# Fitting a helical minibinder to a GerMN domain-containing protein

A surface that mixes hydrophobic and charged side chains poses a double problem: a binder must cover the oily groups without stranding the charges away from water or a partner. The site considered here, on a GerMN domain-containing protein from Actinomycetota, was of this kind. All structures and effects described came from a structure prediction model and may not match real binding.

Target sequence, possibly one domain of the protein: MSRLADLRGLLAFGVIAFAIAWTWQWIEDRPIESTTTVTTTTTTSTTTTVPQSTTTRLEDAVEATCRRSAGFVAEAKLIPDDSGPGPLARLALSYWSDLEVVAVESATVEIGAIVDYYQSYLDTAEPFGFDTVDIILKGDKERFQQLVTRPAPGLEASRSMVTFLCQIEVPDQPYISPGSFDALEDRLLDPP

Starting binder, 64 residues: DKRRRAARLVRAYKRRGEAALREVERRARGASPRGRRRLYAELRRLYARLFFDLGYRVDAILDA

Backbone model:
Amino acid sequence: MSRLADLRGLLAFGVIAFAIAWTWQWIEDRPIESTTTVTTTTTTSTTTTVPQSTTTRLEDAVEATCRRSAGFVAEAKLIPDDSGPGPLARLALSYWSDLEVVAVESATVEIGAIVDYYQSYLDTAEPFGFDTVDIILKGDKERFQQLVTRPAPGLEASRSMVTFLCQIEVPDQPYISPGSFDALEDRLLDPP
Amino acid sequence: DKRRRAARLVRAYKRRGEAALREVERRARGASPRGRRRLYAELRRLYARLFFDLGYRVDAILDA
Repeated sequence: MSRLADLRGLLAFGVIAFAIAWTWQWIEDRPIESTTTVTTTTTTSTTTTVPQSTTTRLEDAVEATCRRSAGFVAEAKLIPDDSGPGPLARLALSYWSDLEVVAVESATVEIGAIVDYYQSYLDTAEPFGFDTVDIILKGDKERFQQLVTRPAPGLEASRSMVTFLCQIEVPDQPYISPGSFDALEDRLLDPP
Repeated sequence: DKRRRAARLVRAYKRRGEAALREVERRARGASPRGRRRLYAELRRLYARLFFDLGYRVDAILDA
């Protein structure tokens, strides 16, 4: 009954979906330190030798980032499909919090914003068991709307950094599933 | 009654979301992996906007 048969009734919607705005400029705010011109200026380092410690810390940060990212993806795959968004969101908060500690310093401000995002999402949704209808009817509707309709600050840039450094695609922010429409309809047709 | 009108509106919005999904699937077939990721993220945000717009309209129907 429900299904793909609605395809013919939805021709008018096709035009709207096609017009999804692509007005965002691609933000190149992840410059690699290569512009720092001779980051390891060795002219004086032959005497001081400190450049080694700087290089070692960067290599350690990248390795830790990639190890944590691989673990995140592996654990996310173990989450049952019918668990809802809660387990993934908690795992993501743990992952980004760990990354905030181990990542290169130039990324920590953006990663901190991601940690704040996931904390706010959990604070808003977890008291209602992540039930979108209950959150909207009983919770902080305006806060939840911002959390699921806007790009999480810093997330795309930081995910791109992980992809660049590690060749790993970590999970995106939580969204509203199509099942939320069915849940709202059911609530309306079968009230207590 | 009011609940049945609201439920019909929910079904109409669900159909709008399904049409958007089909359009994204069509565009994704020719897209790079990064382009597909972006298209599905935009779709998920569109779903959320549709759901909240619907929620405000349902509230208006029930409160009338």

The binder's first helix lay against the target helix bearing Phe181, Leu184 and Leu188, while its second helix also reached target Ile136, Val148 and neighboring loops. Each step made one or more substitutions in the baseline, the best design up to that point.

## The hydrophobic center and its borders

Step 1 examined arginine 22 to alanine, phenylalanine 51 to methionine and valine 58 to alanine, and the prediction was greatly reduced binding. Binder Phe51 had nestled among target Thr132, Ile136, Ile176, Ser180, Phe181 and Leu184. Binder Val58 had touched target Leu188, whereas Arg22 had no regular partner. The variant could not be placed reliably. Lost hydrophobic packing was a plausible cause, though no substitution was tested alone.

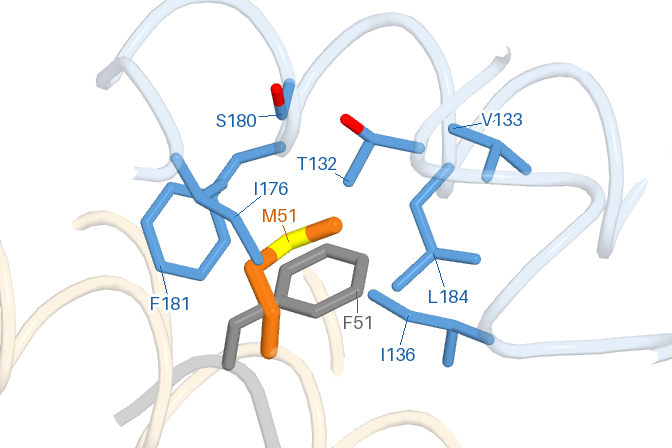
Phenylalanine 51 to methionine near target Ile136, Phe181 and Leu184, with the old side chain gray, the new one orange and target residues blue. Dashes in these pictures mark polar contacts in a single prediction; a bond that most other predictions lack is treated as absent in the text.

With alanine 6 to leucine, arginine 15 to phenylalanine and arginine 49 to leucine in step 2, the complex was expected to be far less stable. Binder Ala6 had rested on target Leu188 and binder Arg49 on target Thr149, while Arg15 made no lasting contact. No dependable arrangement emerged, so crowding at position 6 remained only one possible explanation.

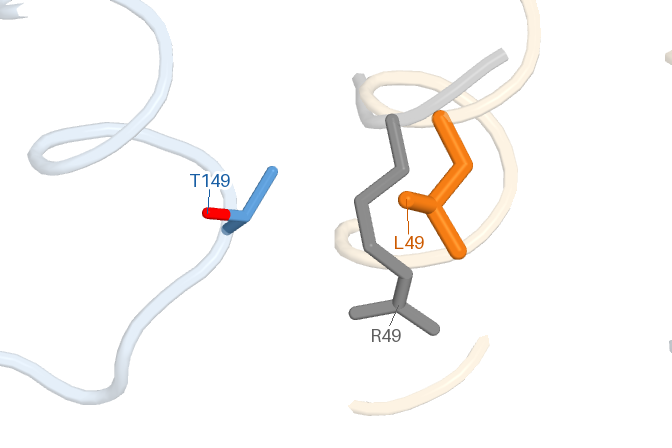
Arginine 49 to leucine beside target Thr149.

For arginine 16 to leucine, in step 3, predicted affinity was essentially unaltered. The arginine, on the first helix, had lacked a steady partner, whereas the leucine met target Phe13 as the binder shifted. An added hydrophobic contact thus brought no clear gain, and the baseline was kept.

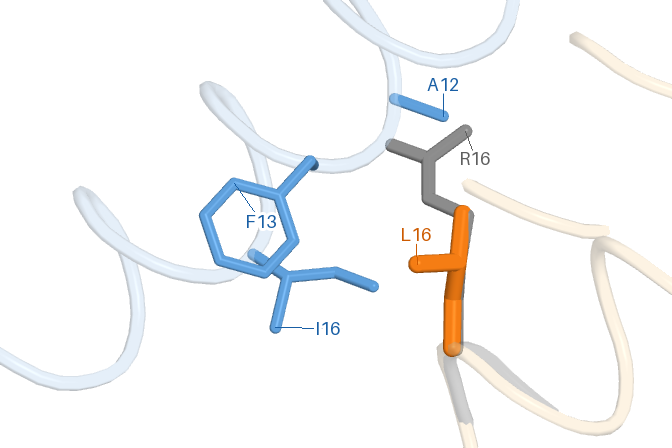
Arginine 16 to leucine near target Ala12, Phe13 and Ile16, with the old binder overlaid on the new pose.

Step 4 concerned valine 10 to glutamate, lysine 14 to glutamine and phenylalanine 51 to histidine, and modelled binding worsened sharply. Binder Val10 had lain against target Phe181, Leu184 and Glu185, and binder Lys14 had formed a salt bridge with target Asp182. The variant's position was uncertain. Placing an acid beside an acid, removing a charge pair and making ring 51 more polar could each have contributed.

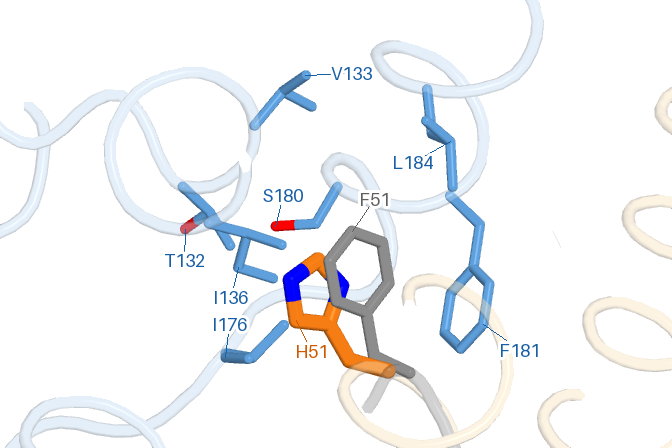
Phenylalanine 51 to histidine, overlaid on the earlier pose among target Ile136, Ile176 and Phe181.

Introducing arginine 44 to valine in step 5 was predicted to make binding much weaker. This second-helix arginine had leaned on target Tyr175, and without it no convincing complex was found. Valine probably could not reach the ring, and its branched side chain is also less suited to a helix.

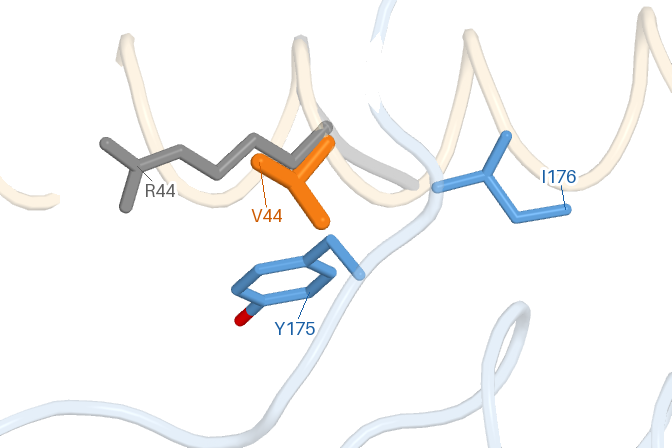
Arginine 44 to valine, overlaid on the earlier pose beside target Tyr175 and Ile176.

## Along the target's acidic helix

Given alanine 7 to glycine, alanine 19 to threonine and glutamate 23 to asparagine in step 6, affinity was expected to decrease. Binder Ala7 had fitted against target Leu189, but glycine only grazed target Glu185 and Leu188. Binder positions 19 and 23 stayed out of steady contact. In the shifted complex, binder Lys14 gained a salt bridge to target Glu185, while binder Arg37 lost its bridge to target Glu156. Glycine may have cost both packing and helix stability.

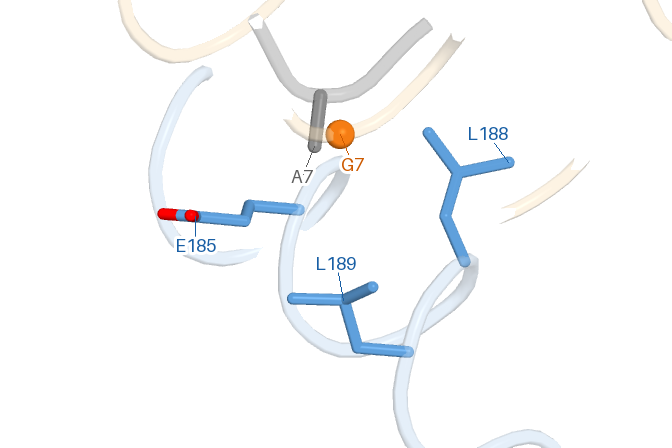
Alanine 7 to glycine near target Glu185, Leu188 and Leu189.

Step 7 examined alanine 7 to valine, phenylalanine 51 to tyrosine and phenylalanine 52 to glutamine, and the prediction was reduced binding. Binder Val7 reached target Leu188 as well as Leu189, and binder Tyr51 kept the old ring's neighbors except target Leu184. Binder Phe52 had spanned target Ile136, Lys141, Phe144, Gln145 and Val148, of which glutamine retained only Gln145. As the binder moved, its Val10 and Tyr13 left target Phe181, although its Leu50 arrived there. The losses apparently outweighed the gains, but no single substitution could be blamed.

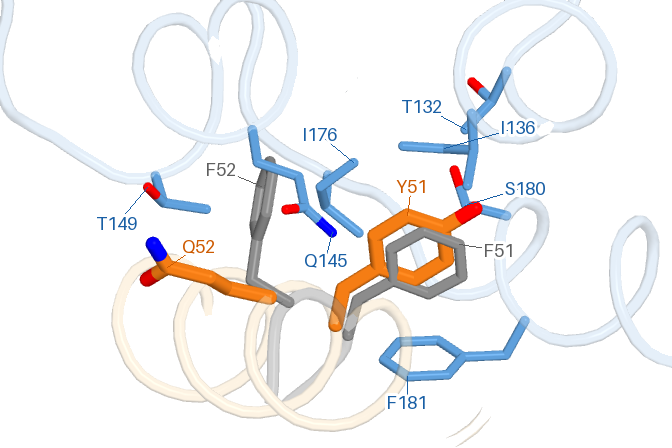
Phenylalanine 51 to tyrosine and phenylalanine 52 to glutamine near target Ile136, Gln145 and Phe181, with the old binder overlaid on the new pose.

Once the binder acquired alanine 7 to tryptophan, arginine 16 to phenylalanine and arginine 37 to glutamine in step 8, the complex was predicted to be less stable. Its geometry was unresolved. Tryptophan may have been too bulky for alanine's place against target Leu189, and glutamine lacked the charge that had paired binder Arg37 with target Glu156 and Glu169. Binder Arg16 had no steady contact to lose.

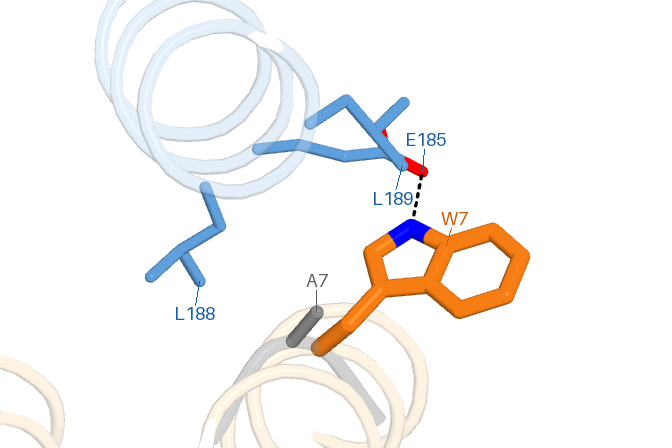
Alanine 7 to tryptophan near target Glu185, Leu188 and Leu189.

For lysine 14 to arginine, in step 9, computed affinity was about the same. Like lysine, arginine lay against target Phe181 and paired with Asp182, suggesting that either long, positive side chain could serve. The binder shifted, and its Arg37 lost the bridge to target Glu156. The substitution was not retained.

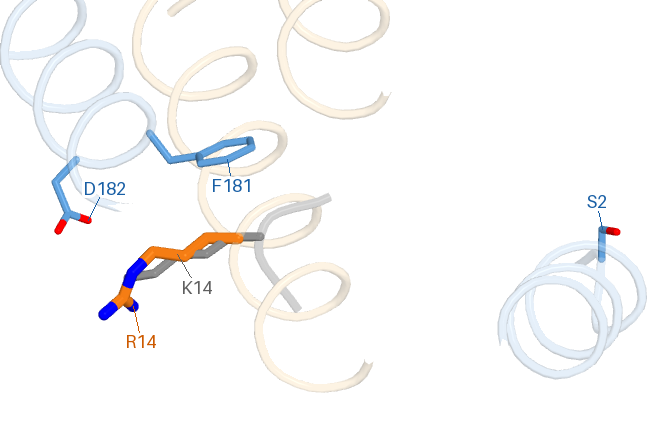
Lysine 14 to arginine beside target Phe181 and Asp182.

## The face of the second helix

Step 10 concerned arginine 22 to serine, glutamate 42 to phenylalanine and arginine 45 to serine, and predicted binding held roughly level. Binder position 22 remained uninvolved, while Phe42 found target Ala19, Ile20 and Thr23 where glutamate had made no steady contact. Binder Ser45 traded arginine's packing against target Thr149 and Pro151 for a hydrogen bond to the Thr149 backbone. With the accompanying shift, binder Arg37 gained hydrogen bonds to target Ser160 and Thr163, but binder Asp59 lost its salt bridge to target Lys141. These effects may have cancelled, and the baseline stood.

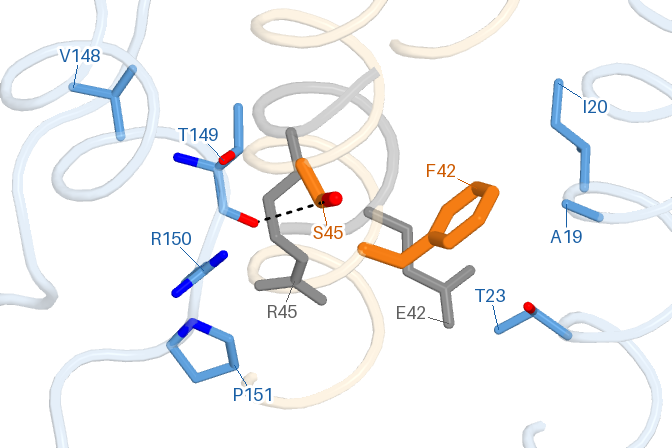
Arginine 45 to serine and glutamate 42 to phenylalanine, with target Ile20, Thr23, Thr149 and Pro151.

Introducing leucine 54 to glutamate in step 11 was expected to make binding far weaker. The leucine had covered target Phe181 and Leu184, and the variant had no trustworthy placement. The likely reason was the cost of stripping water from a carboxylate to set it against hydrocarbon.

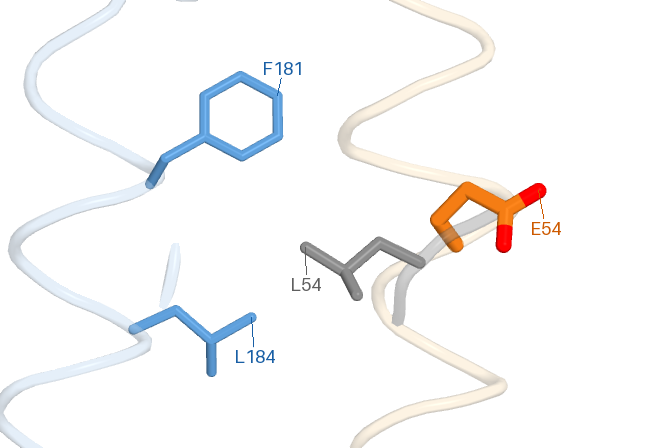
Leucine 54 to glutamate, overlaid on the earlier pose beside target Phe181 and Leu184.

With arginine 45 to tyrosine in step 12, affinity was predicted to increase. Tyrosine preserved the contacts with target Thr149 and Pro151 and added packing against Arg150 between them. A neutral ring plausibly suited this loop by offering a broad surface without bringing a positive charge near the target's arginine. This variant became the baseline.

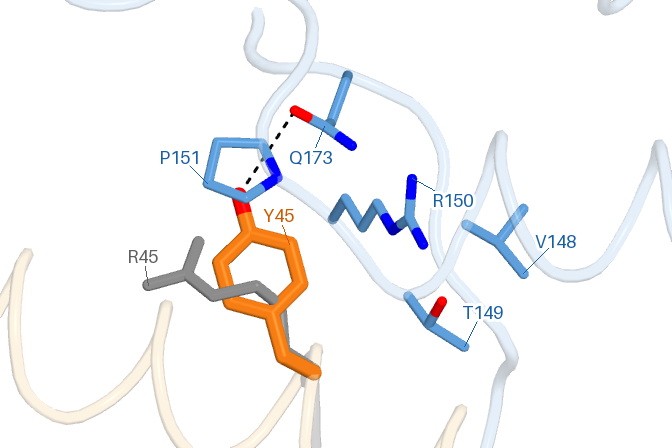
Arginine 45 to tyrosine near target Thr149, Arg150 and Pro151, with the old binder overlaid on the new pose.

## The flanks of both helices

Step 13 examined alanine 7 to tyrosine, arginine 44 to glutamate and leucine 54 to lysine, and the prediction was severely reduced binding. In the new baseline, binder Arg44 paired with target Asp172 besides touching Tyr175, so glutamate may have turned attraction into repulsion. The other substitutions put bulk where alanine had met target Leu189 and charge where leucine had covered target Phe181 and Leu184. Without a reliable structure, these remained inferences.

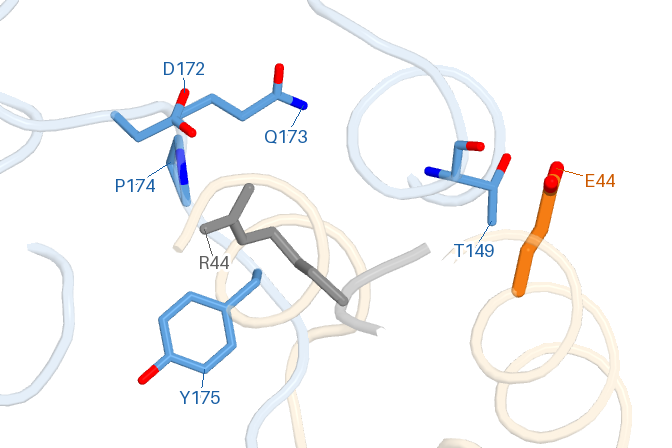
Arginine 44 to glutamate, overlaid on the earlier pose near target Asp172 and Tyr175.

After arginine 3 to isoleucine, alanine 6 to aspartate and proline 33 to tyrosine in step 14, the complex was expected to be much less stable. Binder Arg3 had touched target Pro191, binder Ala6 had met target Leu188, and binder Pro33 had no consistent partner. The variant could not be positioned with confidence. A charge against leucine was a reasonable suspect, though its effect was not isolated.

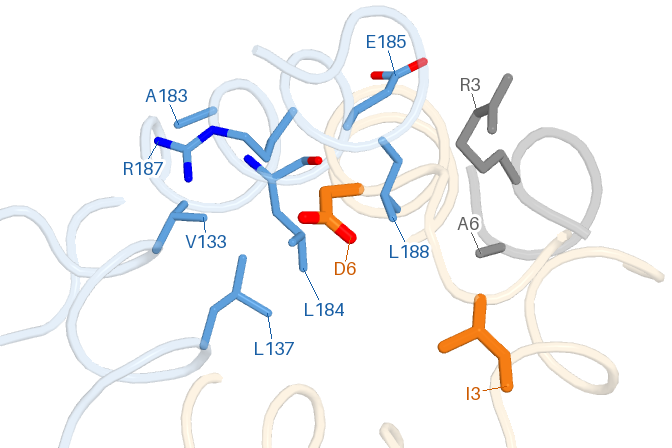
Arginine 3 to isoleucine and alanine 6 to aspartate, overlaid on the earlier pose near target Leu184, Arg187 and Leu188.

For arginine 37 to glutamate, alanine 41 to leucine and phenylalanine 52 to leucine, in step 15, predicted affinity was greatly improved. Binder Arg37 had no steady partner in this baseline, nor did its replacement. Binder Leu41 just brushed target Asp172, where alanine had made no regular contact. Binder Leu52 kept target Lys141 and Gln145 but gave up Ile136, Phe144, Val148 and Thr149.

These local contacts did not explain the gain. The binder did shift, however, so that its Arg38 formed a salt bridge with target Glu156 and its Arg49 a hydrogen bond to the backbone of target Thr149. Together the substitutions may have allowed a better seating, and all three entered the baseline.

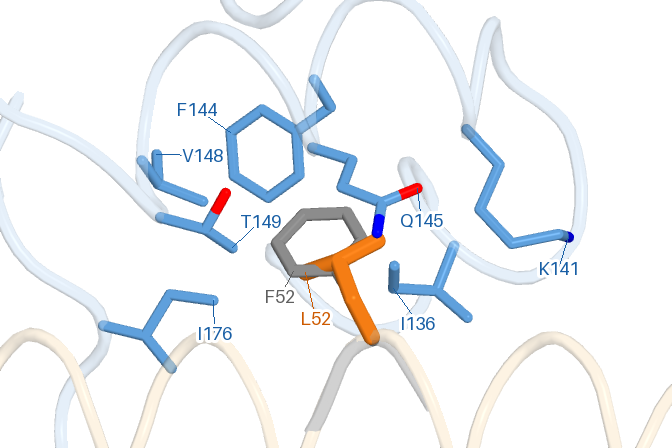
Phenylalanine 52 to leucine near target Lys141, Phe144 and Gln145, with the old binder overlaid on the new pose.

Step 16 concerned arginine 38 to asparagine, leucine 41 to valine and leucine 62 to isoleucine, and modelled binding held about steady. The binder shifted, losing the bridge from position 38 to target Glu156 and the glancing contacts of positions 41 and 62 with target Asp172 and Leu188, respectively. That bridge therefore seemed unlikely to account for the preceding gain by itself. The baseline was kept.

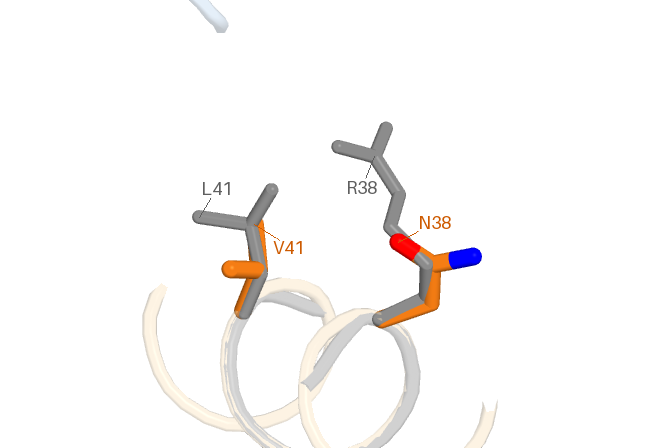
Arginine 38 to asparagine and leucine 41 to valine, with the old binder overlaid on the new pose.

## The whole interface

The best design came from step 15 and carried arginine 37 to glutamate, alanine 41 to leucine, arginine 45 to tyrosine and phenylalanine 52 to leucine. It was predicted to bind far better than the start, with a confidently modelled interface.

Final sequence: DKRRRAARLVRAYKRRGEAALREVERRARGASPRGRERLYLELRYLYARLFLDLGYRVDAILDA

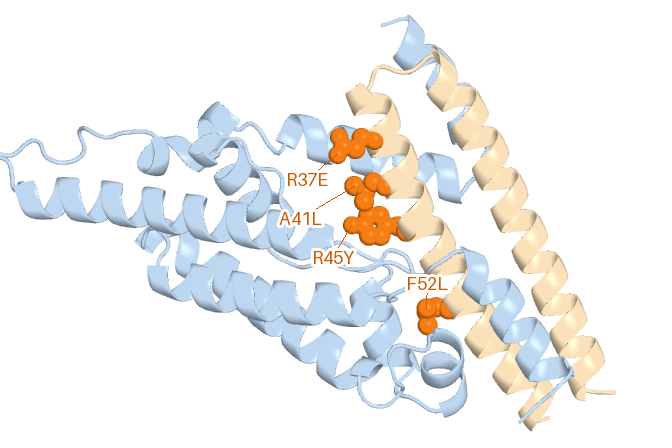
The final complex, with the target pale blue, the binder pale orange and side chains that differ from the start as orange spheres.

The predictions favored a hydrophobic center, with binder Val10, Phe51 and Leu54 gathered around target Phe181 and Leu184, and small alanines at binder positions 6 and 7 against target Leu188 and Leu189. Around it, they favored binder Arg44 against target Tyr175, Tyr45 on the target's 149–151 loop, and lysine or arginine at position 14 facing target Asp182. Leucine was favored at binder position 52 in company with Glu37 and Leu41.

The clearest things to avoid were a charge at binder position 54 and a short, branched replacement for Arg44. Designs that replaced Phe51 or either alanine also fared worse, though always alongside other substitutions, and new hydrophobic contacts from positions 16 and 42 brought no clear predicted benefit.